Designing a minibinder for a Marinobacter DUF192 domain-containing protein

The target is a DUF192 domain-containing protein from Marinobacter, or possibly one domain of it: MLLFETKYRKSTVESENGCRATVGIADTWIKRLHGFKKKGLSRSVEGVVIHPCSSIHTIGMKFDIDVYFLDQKLRVLRVYPSVGPYRCKSVPGARYVLEFKSGEVVFPFANIGENVRFT

The starting design is a helical minibinder of 93 residues: LLEELPKIHEKAYNAKNAKEVKKAIKEFYEILEEVRKNPNDIEIMAWGEAVAEELVEKSLEYEEEDPELKKYAKELKEIADEFESQVDKLKAQ

Structure prediction before any mutation:
């Protein structure tokens, strides 16, 4: 069942304070956009993680996202809440970006300086 | 432009060395003046910013392999700021 439905691998991300979410793993911008297009229908993913990534844009989006930039050790470097369409954010040294549709999960999912982990 | 800019962005994103970064920069510069001719198209301006920002990040990532990339990062940041300013103006309308 999972093999025929998904164009993404999935993972669980957990913050230090115990917040958990299911995310799709995106290795291209096309996969990122596709994942968010199915937000209301899928229910199988709550967000997207992009790797490698240090710059994102919201072109083609119809809603706000909460964006977490992570370093190579999965430490939160920067948090941008409620990023609207037609925006770009970049963080030098970031290697992962974790994105949630604003309001989809608790905010903040993780704080600057904390680590997240994927299982 | 709306076909070319996302393709250049993807090439920049996937670049794995200084040579590939410079190739993506060259492709962006080849269409840059055409991009600039569309200041009232928010999608084109936002894509211009997105491509420029991705190229800045990749230039800084691989600058140890090729010091010329430091010069490109500076130029591309100015271009990114140019397009960001125009997007801000369009969103304020």

The target's site includes W29 and R32 on a helix, H57, C88 and S90 on strands, and loop residues such as P52, S54, I59, P85, Y86, R87 and P92. The binder's first helix meets target W29, its third lies across target H57, I59, Y86, C88 and S90, and its fourth reaches target P85 and R87.

All complexes here are computed models, and the binding outcomes are predictions drawn from them, not measurements. Each design makes mutations in the incumbent, the best binder so far, and is compared with it.

Does I42L strengthen the binder's predicted hold on the target?

Result: No, predicted binding stays about the same. Leucine rests against target Y86 from the third helix as isoleucine does, so either greasy side chain seems to suit the ring. Binder H9 loses its hydrogen bond to target W29 at no evident cost. The starting design remains the incumbent.

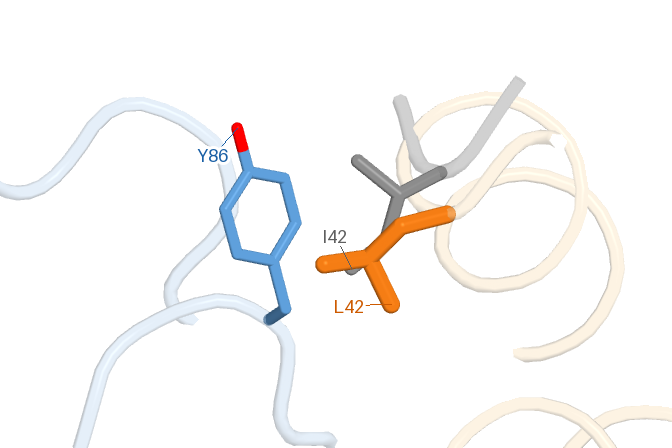
I42L beside target Y86, with the old side chain gray, the new one orange and the target's residues blue. The close-ups each come from a single predicted structure, whose polar contacts are dashed; only those that persist from model to model count as bonds in the text.

What happens to binding when the binder carries E61Y?

Result: Predicted binding probably stays level. This third-helix glutamate has no lasting contact with the target, and tyrosine only grazes target R95. Binder W47 gains contact with target W29, but the mutation is not kept.

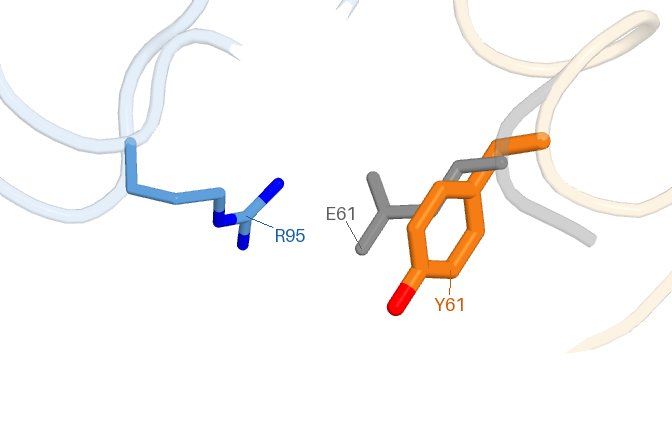
E61Y with target R95.

Do I42M and A50V together damage the interface?

Result: Yes, binding is predicted to suffer badly. In the incumbent's third helix, I42 lies against target Y86 and A50 against target H57. The mutant cannot be placed reliably, so its contacts are unknown. Branched valine may crowd a spot sized for alanine, though methionine could also be responsible.

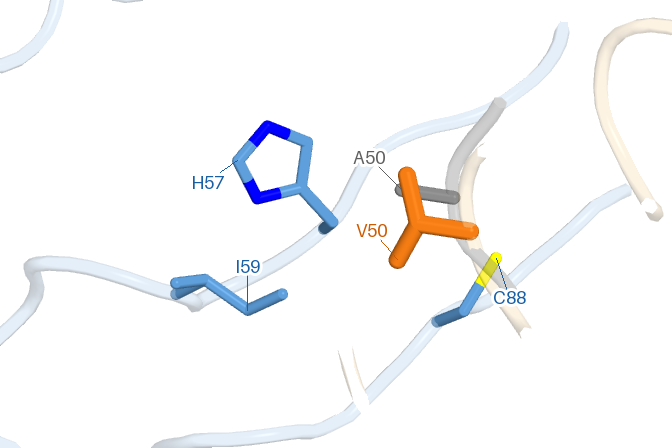
A50V with target H57, I59 and C88.

Does pairing E49D with V87I strengthen binding?

Result: No, modeled binding stays about the same. On the third helix, aspartate keeps glutamate's charge and its contact with target C88. On the fourth, valine brushes target Y86, and isoleucine brushes both Y86 and target R87. The chemistry changes little, and neither mutation is kept.

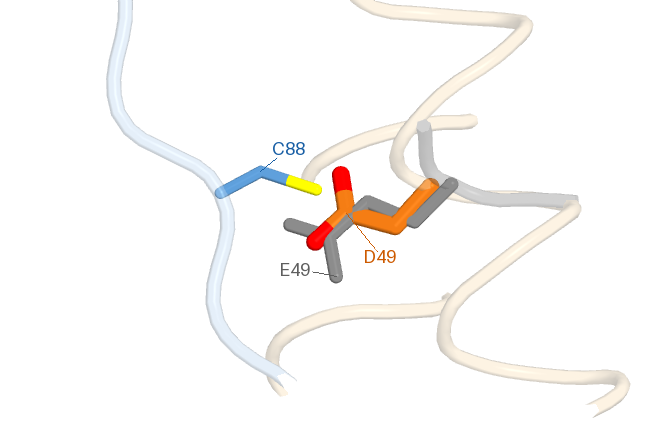
E49D beside target C88.

What happens when the binder carries V87T?

Result: Predicted binding probably holds steady. Threonine has valine's branched shape with a hydroxyl replacing a methyl, and it makes fuller contact with target Y86. Some polarity appears acceptable here, but the incumbent stays.

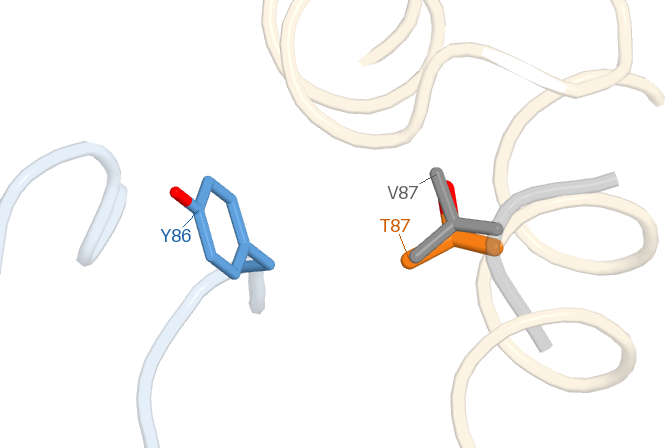
V87T beside target Y86.

Do E43R and E57D harm the interface?

Result: Yes, predicted binding likely suffers. On the third helix, E43 skims target I59 and Y86, whereas arginine settles against Y86. At binder position 57, the shorter aspartate gives up glutamate's packing against target S90 for a hydrogen bond to target S54. That may be a poor trade, though the mutations' effects cannot be separated.

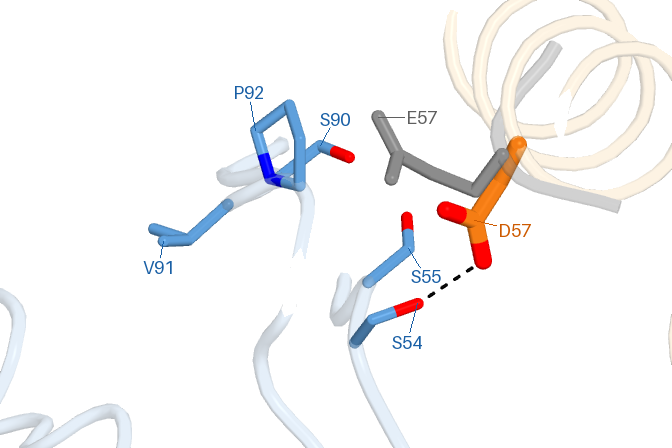
E57D with target S54, S55, S90, V91 and P92.

Does combining H9L with A46I strengthen binding?

Result: No, predicted binding gets much weaker. Binder H9, on the first helix, hydrogen-bonds to target W29 and touches both it and target H57. Binder A46, on the third, nestles against target I59 and Y86. The mutant has no dependable pose. Leucine cannot make histidine's hydrogen bond, but I42L loses that bond harmlessly, so crowding by isoleucine or lost histidine packing seems more plausible.

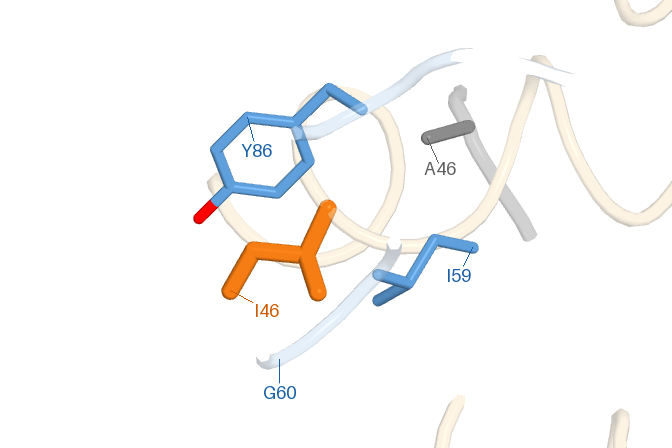
A46I laid onto the incumbent's pose, with target I59, G60 and Y86.

What becomes of binding with A46S and E57F?

Result: Predicted binding probably deteriorates sharply. The alanine's contacts with target I59 and Y86 and the glutamate's with target S90 give way to a complex too uncertain to read. Serine brings a hydroxyl to a greasy patch, and phenylalanine replaces a flexible chain with a rigid ring. Either could be the problem.

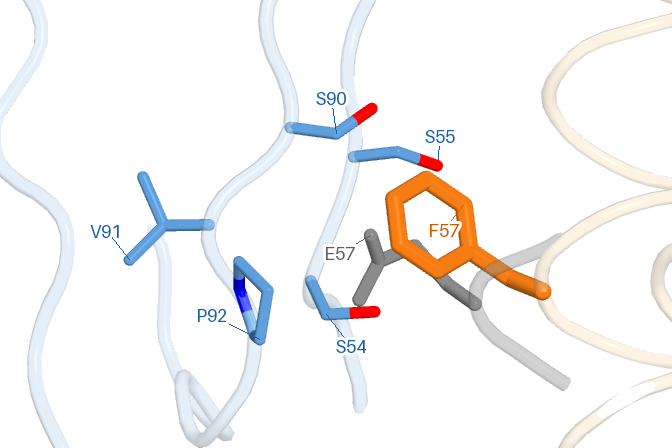
E57F with target S54, S55, S90, V91 and P92.

Do Y13D and I42L damage the interface?

Result: Yes, modeled binding likely suffers. Binder Y13, on the first helix, leans on target W29 and hydrogen-bonds to the backbone of target P52. Aspartate loses that bond and hardly reaches W29. Leucine keeps the contact with target Y86, and binder H9 again loses its hydrogen bond. Since I42L alone is neutral, Y13D is the likely cause.

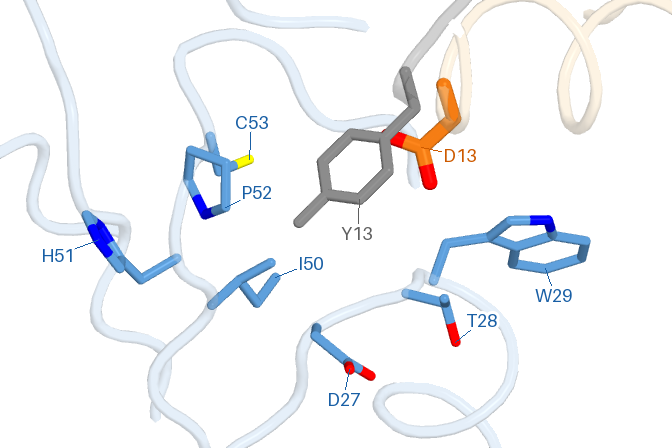
Y13D with nearby target residues, including W29, H51 and P52.

Does V87A strengthen binding?

Result: No, predicted binding gets far weaker. Valine's light touch on target Y86 disappears, and binder E57 switches from packing against target S90 to hydrogen-bonding with it. These small changes do not explain so large a drop. With isoleucine and threonine tolerated, a branched side chain may be needed to brace the fourth helix.

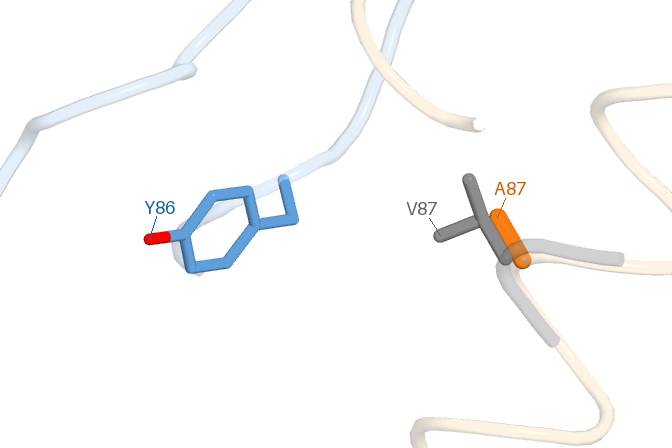
V87A beside target Y86.

What happens to binding when the binder carries E49N?

Result: Predicted binding probably improves. Asparagine touches target C88 more lightly than glutamate does, while binder E57 gains contact with target P92. Shedding a negative charge beside the cysteine may help, which would fit the lack of gain with aspartate. This design becomes the incumbent.

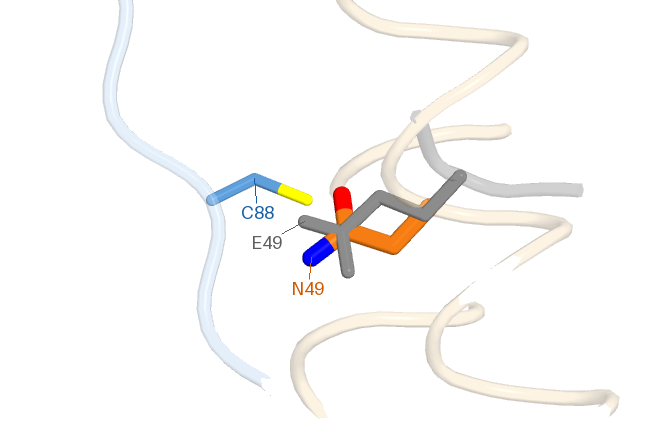
E49N beside target C88.

Do E57M and K77Q hurt the interface?

Result: No, they likely benefit predicted binding. In the incumbent, E57 hydrogen-bonds to target S54 and lies against target S90 and P92. Methionine loses the bond but packs against these same residues, perhaps because a long, flexible, uncharged chain fits their surface well. Binder position 77 makes no steady contact as lysine or glutamine, so E57M is the likelier contributor, though it is not tested alone. Both mutations join E49N in the new incumbent.

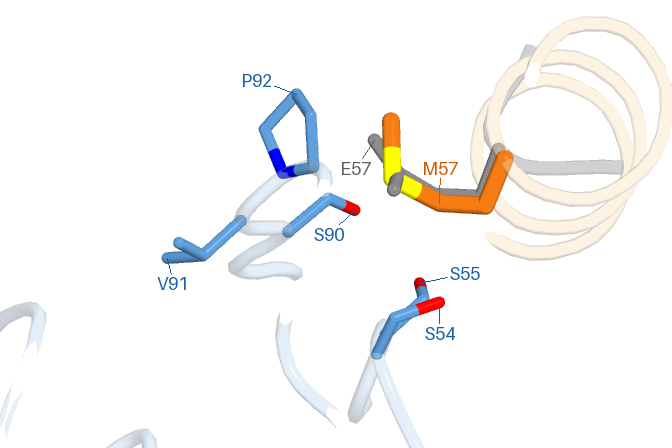
E57M with target S54, S55, S90, V91 and P92.

Do Y13R and N49Q strengthen binding?

Result: No, predicted binding stays about the same. Arginine preserves tyrosine's packing against target W29 and its bond to the target P52 backbone, though not the contact it now has with target R32. Glutamine, like asparagine, sits against target C88. Binder H9's hydrogen bond and E10's contact with target W29 vanish, as does binder E54's salt bridge to target R32, without apparent penalty. The incumbent stays.

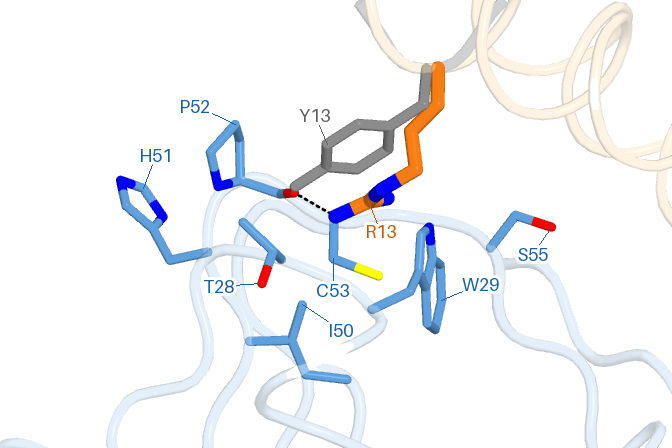
Y13R with nearby target residues, including W29, P52 and S55.

What happens with Y13F and M57L?

Result: Predicted binding probably deteriorates. Phenylalanine lacks tyrosine's hydroxyl, and it loses target P52 and W29 while keeping R32. Leucine keeps target S54 and P92 but loses S90. Elsewhere, binder A50 shifts from target H57 to C88, binder E53 loses a hydrogen bond to target S90, and binder E54 trades its salt bridge for a hydrogen bond to target S55. Either mutation could drive this rearrangement, and neither is kept.

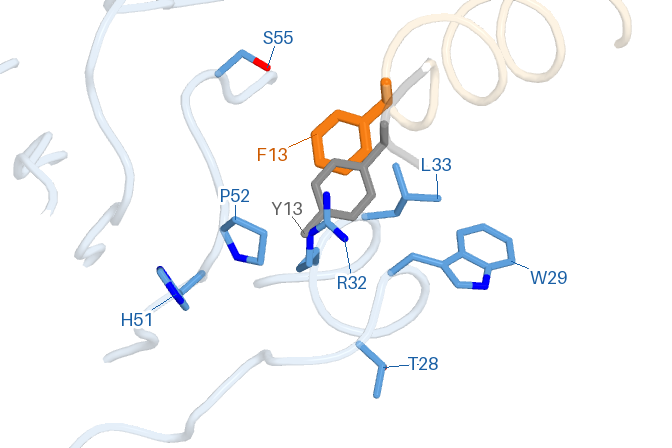
Y13F with nearby target residues, including W29, R32 and P52.

Do E10Y and N49L damage the interface?

Result: Yes, binding is expected to suffer badly. Tyrosine takes over glutamate's contact with target W29 from the first helix, and leucine takes over asparagine's with target C88. The unchanged partners leave the drop unexplained. Binder position 49 may need a polar group, or position 10 may not accommodate a ring.

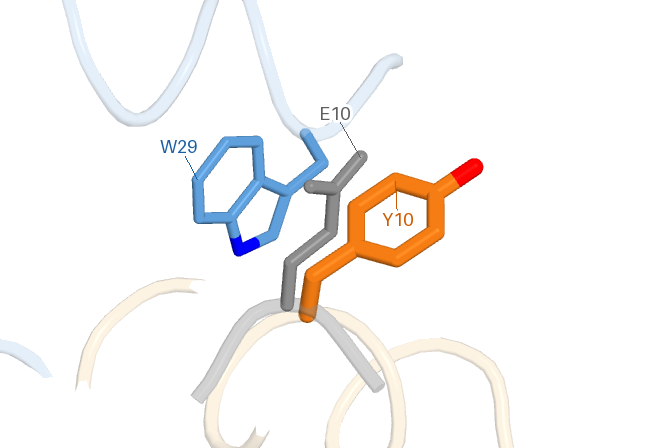
E10Y beside target W29.

Does K89L strengthen binding?

Result: No, predicted binding stays about the same. Neither lysine nor leucine at this fourth-helix position makes lasting contact with the target, so the added greasiness probably finds no partner there. The mutation is not kept.

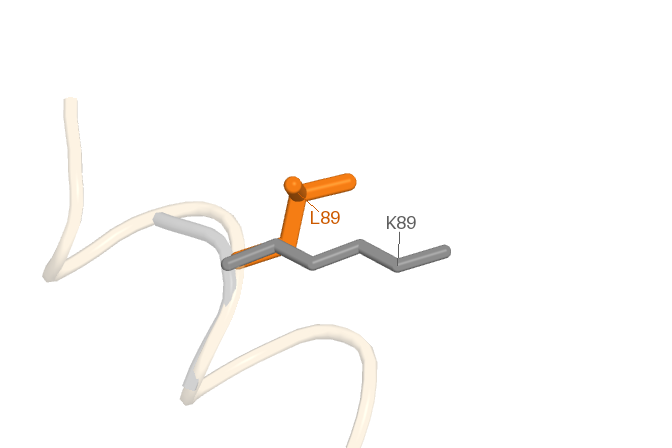
K89L, with no target residue near enough to draw.

The best design overall carries E49N, E57M and K77Q. It has a confidently modeled interface and is predicted to bind far better than the start: LLEELPKIHEKAYNAKNAKEVKKAIKEFYEILEEVRKNPNDIEIMAWGNAVAEELVMKSLEYEEEDPELKKYAKELQEIADEFESQVDKLKAQ

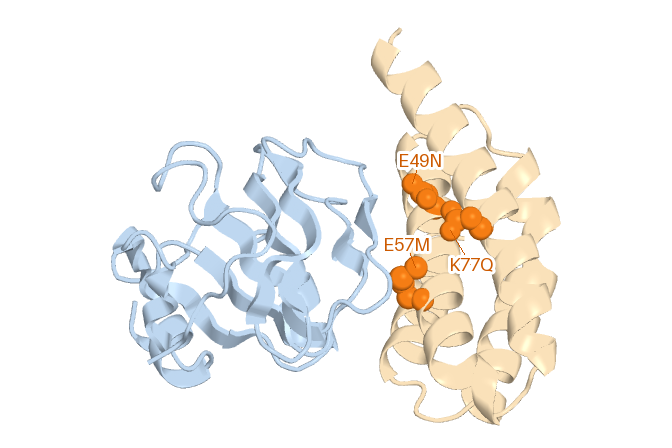
The whole final complex, with the target pale blue, the binder pale orange and the side chains that differ from the start as orange spheres.

Along the binder's third helix, the predictions favor a close, largely nonpolar fit: isoleucine or leucine at 42 against target Y86, and alanines at 46 and 50 with W47 over target H57, I59 and Y86. They favor a neutral amide at binder position 49 beside target C88, and methionine at 57 across target S54, S90 and P92.

On the first helix, binder position 13 appears to need a long side chain that can both cover target W29 and donate a hydrogen bond to the target P52 backbone, as tyrosine and arginine do. On the fourth, position 87 favors a branched residue beside target Y86. Binder D88's salt bridge to target R87 and K91's bond to the target P85 backbone persist, but their importance is untested.

The predictions argue most directly against alanine at binder position 87 and aspartate at 13. From paired mutations, and so with less certainty, they also discourage replacing A46 or A50, phenylalanine at 13, aspartate, leucine or phenylalanine at 57, and combining tyrosine at 10 with leucine at 49. Greasier side chains at binder positions 61 and 89, which have little or no reach to the target, bring no predicted gain.